# Side-chain changes in a minibinder against the RNA signal recognition particle

The target is the RNA signal recognition particle, possibly a single domain of it.

Target sequence: MDYVDLFALPLPKKNLAKYRRTAQIFARVIKEFGAVEYREFVGDDLHPKGMTPFTKNIKLKKGEVLVCAYIVYPSRAGRDRGNKKMMADPRMKKMMEEMSKKPLFDVKRMLYGGFKTIVRM

Starting binder sequence: MSKLRKELLELLESVKENGQEFDSSVAVQVFMIMMQYGGKDEGIKEIFEGHIDESTEEYLQKLYDFLKE

Co-folded model of the target and the binder:
């Protein structure tokens, strides 16, 4: 069964265009290393009445949006290998250099975890 | 100690204190911290870039030992 990494992070709206371009580079890298699906989403309808909102755990500052993303790999082992190779790739080194000049978001405020797929359509 | 090194050491110490393994999820968190600071630390960059032939646990232990120096 597929294995999925999920991410949620607060993103300053002013950084959205650069974040999108960075994510497009990231998409190419992880595809080469075994990802079979990758999507990024900007939150829109986040305060459902009577339910715990996503923003309870990621409190947005003024001018921020919530971004969620997932990466699908064919297996847990494939995800672990893909992450290892991705982290050593020169395109990821370049991305780190660019972020040293202008950080896009605060990693300490990100939620991250790996999930086993139990239903796929 | 630089902000990058402090952040990485805090993460890795927390993992050890909670009795957790230095696994792929910890490596992803290390990478995200590196990305936030742009990998400005040459010593850390050498360890991070040289890990391809090591197990994740070995590489993260090497990083932890380096940061504790």
């Amino acid at each position: 069964m597929d294995y999925v990494d999920l991410f949620a992070l607060p993103l300053p709206k002013k950084n959205l265009a650069k974040y999108r371009r960075t994510a497009q580079i990231f998409a190419r890298v992880i595809k080469e290393f075994g990802a079979v699906e990758y999507r990024e989403f900007v939150g829109d309808d986040l305060h459902p009445k009577g339910m715990t909102p996503f923003t309870k755990n990621i409190k947005l500052k003024k001018g921020e949006v919530l971004v969620c993303a997932y990466i699908v790999y064919p297996s847990r082992a494939g995800r672990d290998r893909g992450n290892k190779k991705m982290m050593a790739d020169p395109r990821m080194k370049k991305m780190m250099e660019e972020m040293s000049k202008k950080p896009l978001f605060d990693v300490k405020r990100m939620l991250y975890g790996g999930f086993k797929t139990i239903v796929r359509m | 100690m630089s902000k990058l090194r402090k952040e990485l050491l805090e993460l890795l110490e927390s993992v050890k204190e909670n009795g957790q393994e230095f696994d792929s999820s910890v490596a992803v968190q290390v990478f995200m911290i590196m990305m936030q600071y742009g990998g400005k630390d040459e010593g850390i960059k050498e360890i991070f870039e040289g890990h391809i032939d090591e197990s994740t646990e070995e590489y993260l232990q090497k990083l932890y030992d380096f940061l504790k120096e």

Every structure and every effect on binding described here is a computed prediction, not a measurement.

## 1. Val28Ala

Val28, in binder helix 2, packs against target Asn83 and Tyr112. With alanine, the design is predicted to bind more weakly and cannot be placed reliably on the target. Valine's branched side chain probably fills space that alanine leaves empty. The starting design remains the incumbent, the best so far.

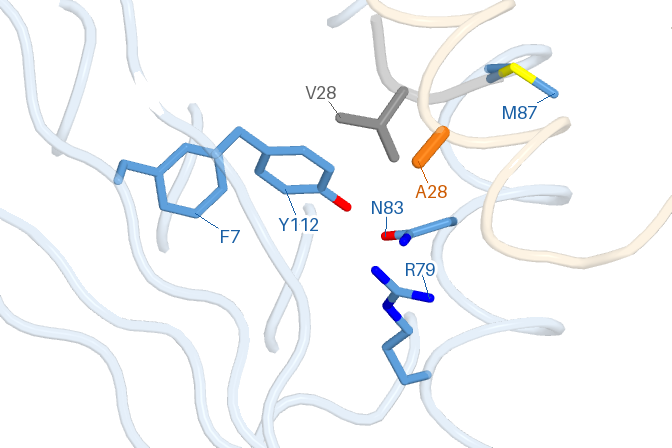
Val28Ala, with the old side chain gray, the new one orange, and target residues, including Asn83 and Tyr112, blue. These views use one predicted model apiece and draw its polar contacts as dashes; the text counts only contacts that most of the models share.

## 2. His51Gln

His51, in binder helix 3, only grazes target Lys84. Glutamine is predicted to be beneficial and is carried forward. It brushes target Lys84 and Met87, while the backbone of binder Ile52 loses its hydrogen bond to Lys84. These contacts do not explain the gain.

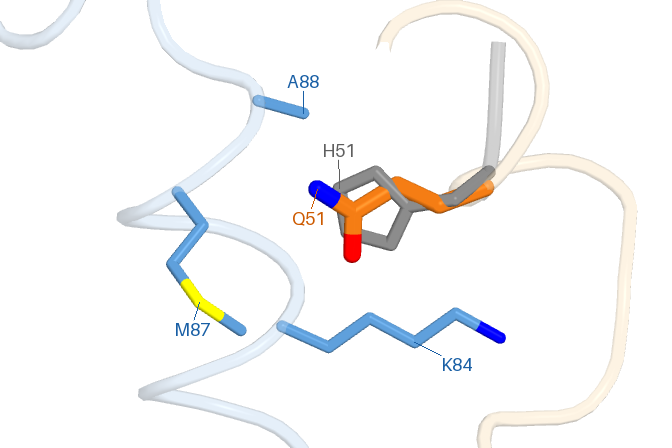
His51Gln beside target Lys84, Met87 and Ala88.

## 3. Glu7Asp/Thr56Leu

Glu7, in binder helix 1, forms a salt bridge with target Lys108, and Thr56, in helix 4, lightly contacts target Lys84. The pair of changes is predicted to be deleterious and is dropped. No dependable bound structure emerges, and the effects of the shorter acid and the bulkier leucine cannot be separated.

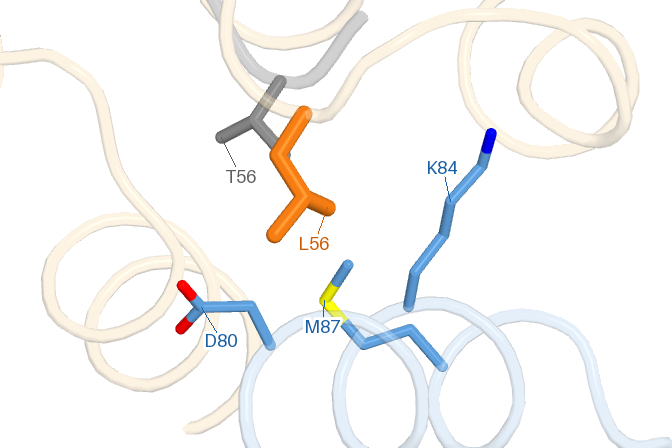
Thr56Leu with target Asp80, Lys84 and Met87.

## 4. Phe48Leu

Phe48, in binder helix 3, rests against target Met87. The leucine design is predicted to bind more weakly, so phenylalanine stays. Leucine makes no lasting target contact, which suggests that a hydrophobic side chain here also needs the ring's reach.

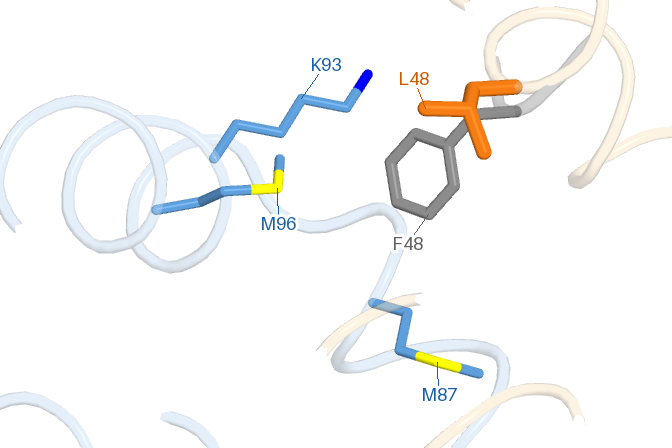
Phe48Leu near target Met87, Lys93 and Met96.

## 5. Gln36Glu

Gln36, in binder helix 2, packs against target Val107 and hydrogen-bonds to its backbone. Weaker binding is predicted for glutamate, and the incumbent stands. The acid gains a salt bridge with target Lys108 but loses the Val107 contacts and lies near target Asp106. Charge repulsion and the missing amide donor probably outweigh the new ion pair.

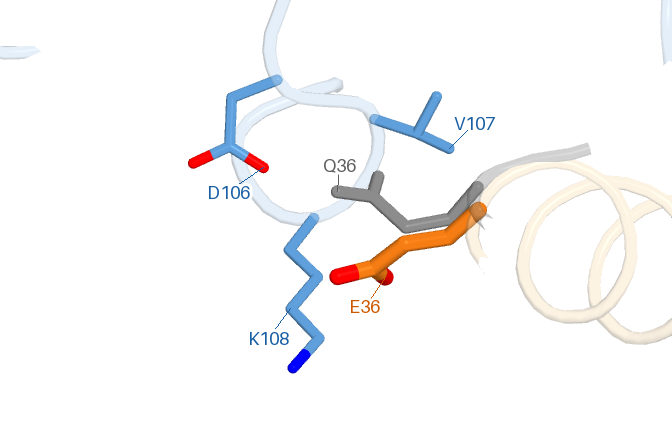
Gln36Glu with target Asp106, Val107 and Lys108.

## 6. Ile52Pro

Ile52, in binder helix 3, makes marginal contact with target Lys84 and Ala88. Proline is predicted to be deleterious and is not kept. It has no persistent contact, and a hydrogen bond to target Arg79 shifts from binder Ser25 to Ser24. Lacking a backbone amide hydrogen, proline may distort the helix.

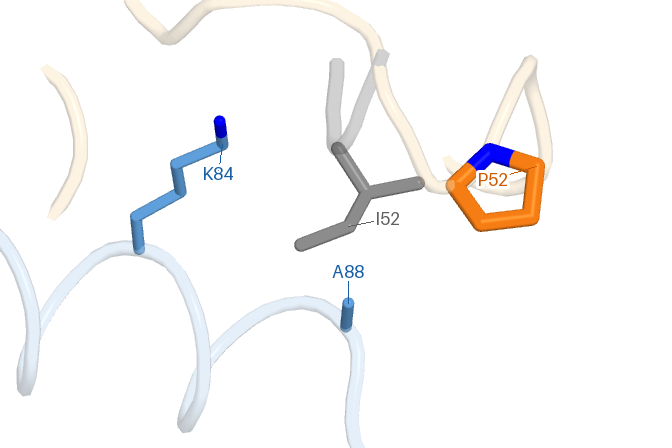
Ile52Pro beside target Lys84 and Ala88.

## 7. Phe48Tyr

Binder Phe48, which lies against target Met87, now gains a hydroxyl. The change is predicted to be neutral, leaving the incumbent in place. Tyrosine hydrogen-bonds to the backbone of Met87 and packs against target Met96. Taken with the leucine design, this suggests that the aromatic ring is what matters.

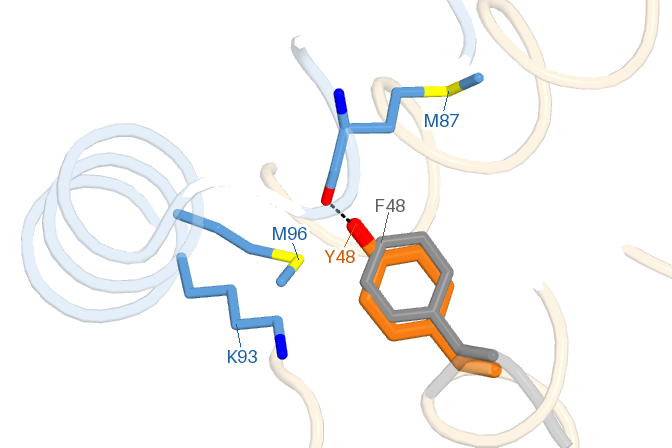
Phe48Tyr near target Met87, Lys93 and Met96.

## 8. Glu7Ala

Binder Glu7 lies against target Lys108 and pairs with its charge. The alanine design is predicted to bind far more tightly and becomes the incumbent. Ala7 has no stable target contact, but binder Gln51 gains a hydrogen bond to the backbone of target Lys84 and packing against Met87, while binder Ile52 settles against Lys84. Releasing the salt bridge may let helix 3 seat better.

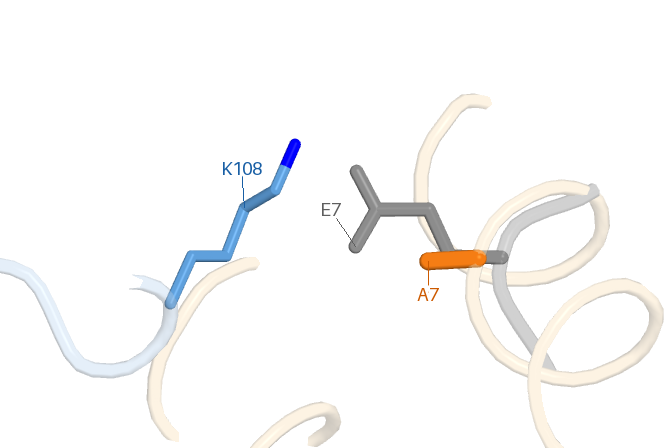
Glu7Ala with target Lys108.

## 9. Val30Ala

Val30, in binder helix 2, has no regular contact with the target. Predicted binding is about the same with alanine, and valine is retained. Alanine makes no regular contact either, which probably explains the tolerance.

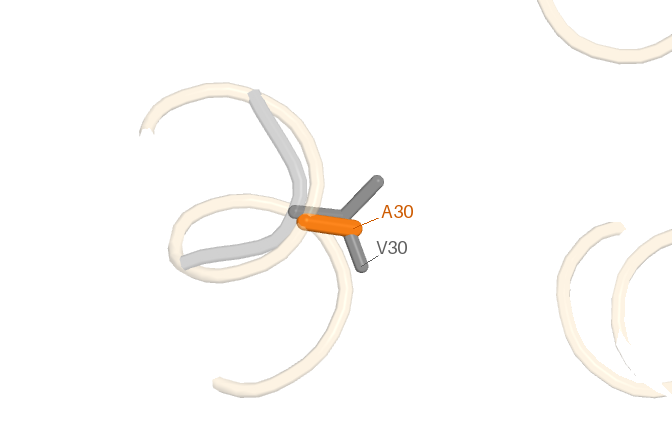
Val30Ala, with no target residue near enough to draw.

## 10. Gln51Met/Ile52Gln

Binder Gln51 touches target Met87 and hydrogen-bonds to Lys84 through both backbone and side chain. Binder Ile52 packs against target Lys84, Lys85 and Ala88. This design is predicted to bind more weakly and is set aside.

Met51 packs against Lys84 and Met87 but keeps only the bond from its own backbone. Gln52 bonds to the Lys84 backbone and touches Ala88, while binder Ser24 loses its bond to target Asn83. Losing either the amide at 51 or the isoleucine packing could be responsible.

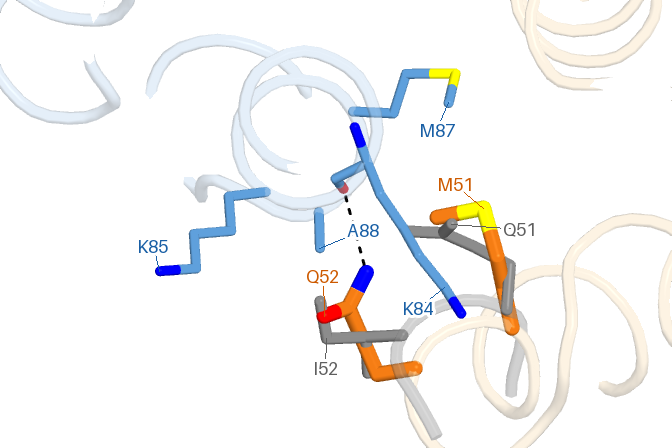
Gln51Met/Ile52Gln with target Lys84, Lys85, Met87 and Ala88.

## 11. Glu54Ile

Glu54, in a binder loop, hydrogen-bonds through its backbone to target Lys84. Isoleucine is predicted to be neutral and is not adopted. The same bond persists, so the side chain probably matters little.

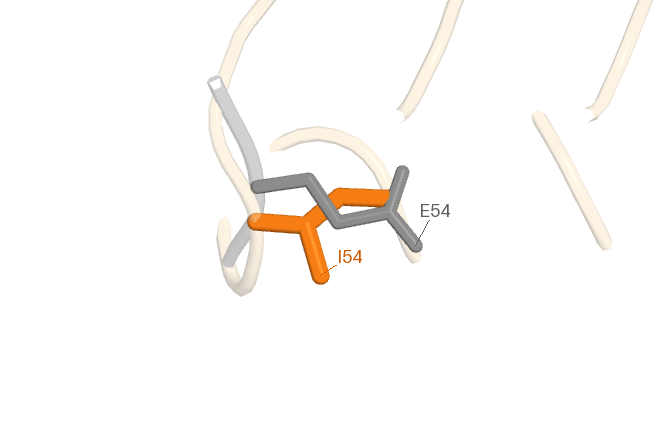
Glu54Ile, with no target residue within drawing range.

## 12. Gln51Asp

Aspartate replaces binder Gln51, which bonds to target Lys84 and rests on Met87. The change is predicted to be strongly deleterious, and the incumbent holds. The binder has no reliable placement. Aspartate is shorter and its charged side chain cannot donate a hydrogen bond, so it probably fails to engage the Lys84 backbone.

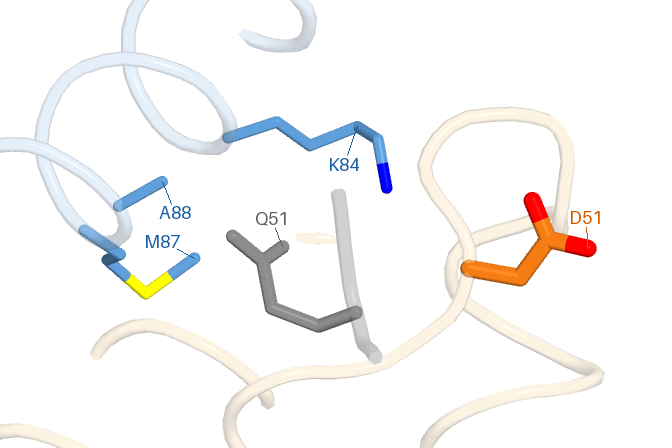
Gln51Asp laid onto the incumbent's pose, with target Lys84, Met87 and Ala88.

## 13. Gln51Tyr

Tyrosine now replaces binder Gln51 beside target Lys84 and Met87. Much weaker binding is predicted, so glutamine stays. The ring packs against both residues, but the hydrogen bonds to Lys84 disappear. Binder Gln36 gains contact with target Lys108, while binder Ser24, Gln29 and Met35 lose interactions with target Asn83, Tyr112 and Ser100, respectively. The bulky ring may shift the whole binder.

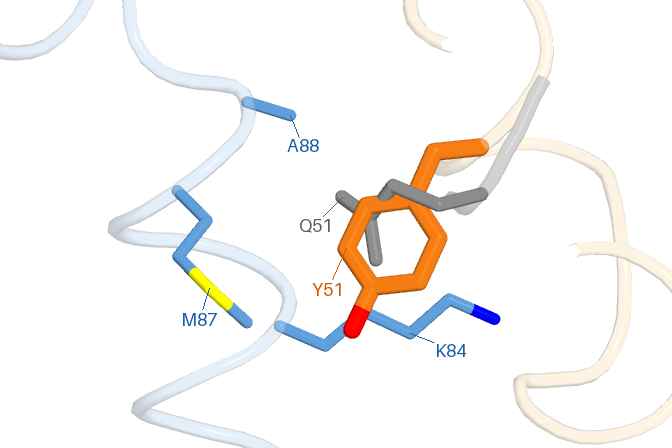
Gln51Tyr beside target Lys84, Met87 and Ala88.

## 14. Ser24Asn/Ala27Leu

In binder helix 2, Ser24 hydrogen-bonds to target Asp80 and Asn83, and Ala27 touches target Met87. The design is predicted to bind far more weakly and is discarded. Its bound arrangement is uncertain. Both side chains grow, so crowding is plausible, though neither change can be blamed alone.

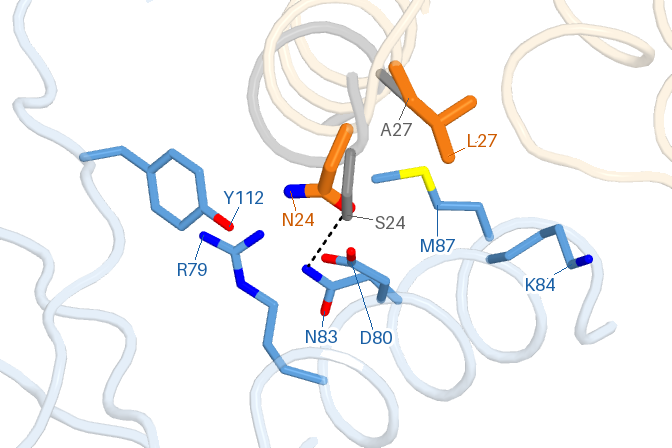
Ser24Asn/Ala27Leu among target residues including Asp80, Asn83 and Met87.

## 15. Asp23Ser/Gly39Val

Both positions lie in binder loops: Asp23 forms a salt bridge with target Arg76, and Gly39 has no consistent contact. Together the changes are predicted to be beneficial, and both enter the incumbent. Ser23 only skims Arg76, as Val39 does target Met96. Such faint contacts neither explain the gain nor show which change supplies it.

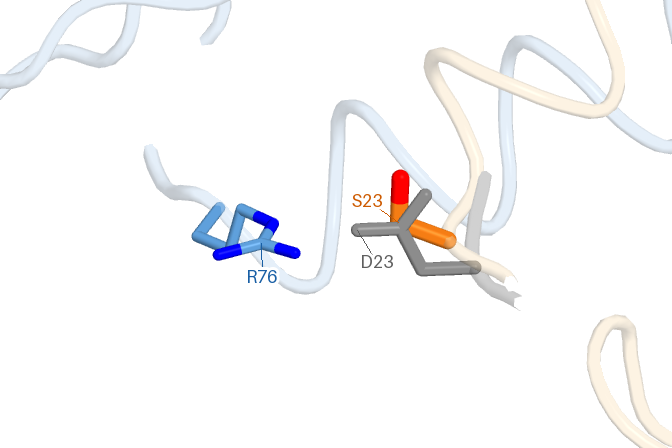
Asp23Ser with target Arg76.

## 16. Glu21Gln

Glu21, in a binder loop, forms a salt bridge with target Arg76. The prediction for glutamine is neutral, so glutamate remains. The amide has no lasting contact, suggesting that this ion pair contributes little overall.

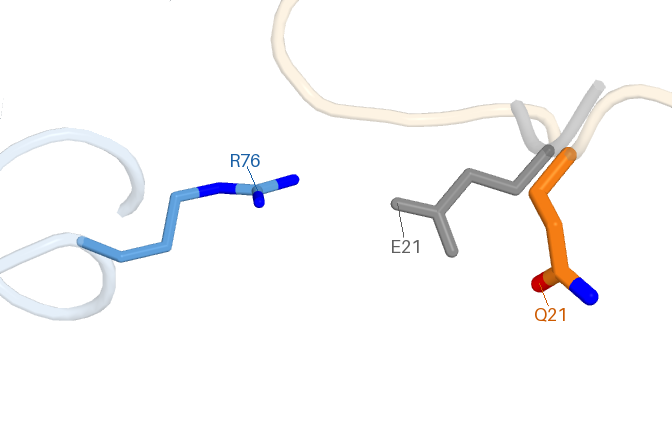
Glu21Gln with target Arg76.

## 17. Met32Phe

Met32, in binder helix 2, nestles among target Phe7, Val107, Met110 and Tyr112. Phenylalanine is predicted to bind about as tightly, and the incumbent is unchanged. The ring keeps these contacts except Tyr112, so this hydrophobic patch appears to accept either side chain.

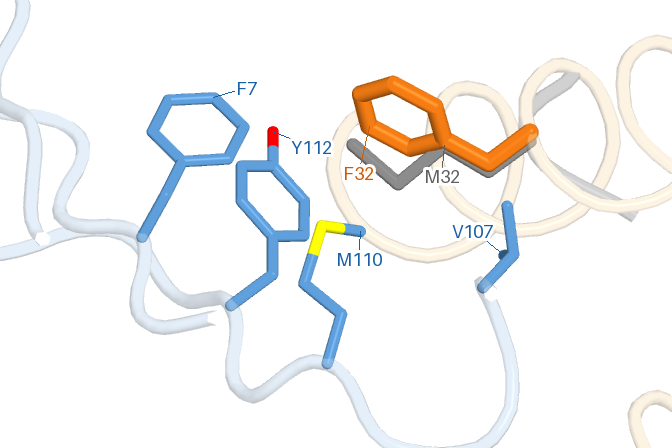
Met32Phe among target Phe7, Val107, Met110 and Tyr112.

## The resulting design

The best design carries Glu7Ala/Asp23Ser/Gly39Val/His51Gln. It is predicted to bind far more tightly than the start, with a confidently modelled interface.

Final binder sequence: MSKLRKALLELLESVKENGQEFSSSVAVQVFMIMMQYGVKDEGIKEIFEGQIDESTEEYLQKLYDFLKE

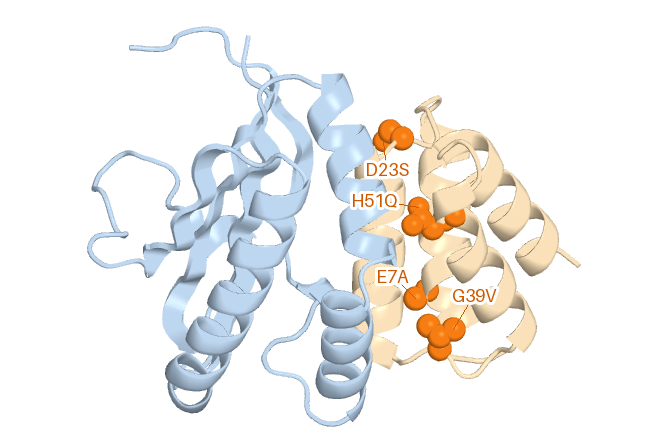
The final complex, with the target pale blue, the binder pale orange, and side chains that differ from the start as orange spheres.

## What this target wants from a binder

The predictions favor a hydrophobic face on binder helices 2 and 3. Binder Phe31, Met34 and Met35 cover a methionine-rich target surface around Met96, although no design varies them. Valine is preferred to alanine at binder position 28, methionine or phenylalanine suits 32, and an aromatic ring suits 48.

Around this face, they favor glutamine at binder positions 36 and 51, where neutral amides bond to the target backbone at Val107 and Lys84. They also favor keeping binder Ile52 and the small Ser24 and Ala27 pair. Salt bridges to target Arg76 and Lys108 appear dispensable, and alanine is strongly preferred to glutamate at binder position 7.

The binder changes to avoid, by these predictions, are glutamate at 36, leucine at 48, aspartate or tyrosine at 51, proline at 52, and enlarging 24 and 27 together.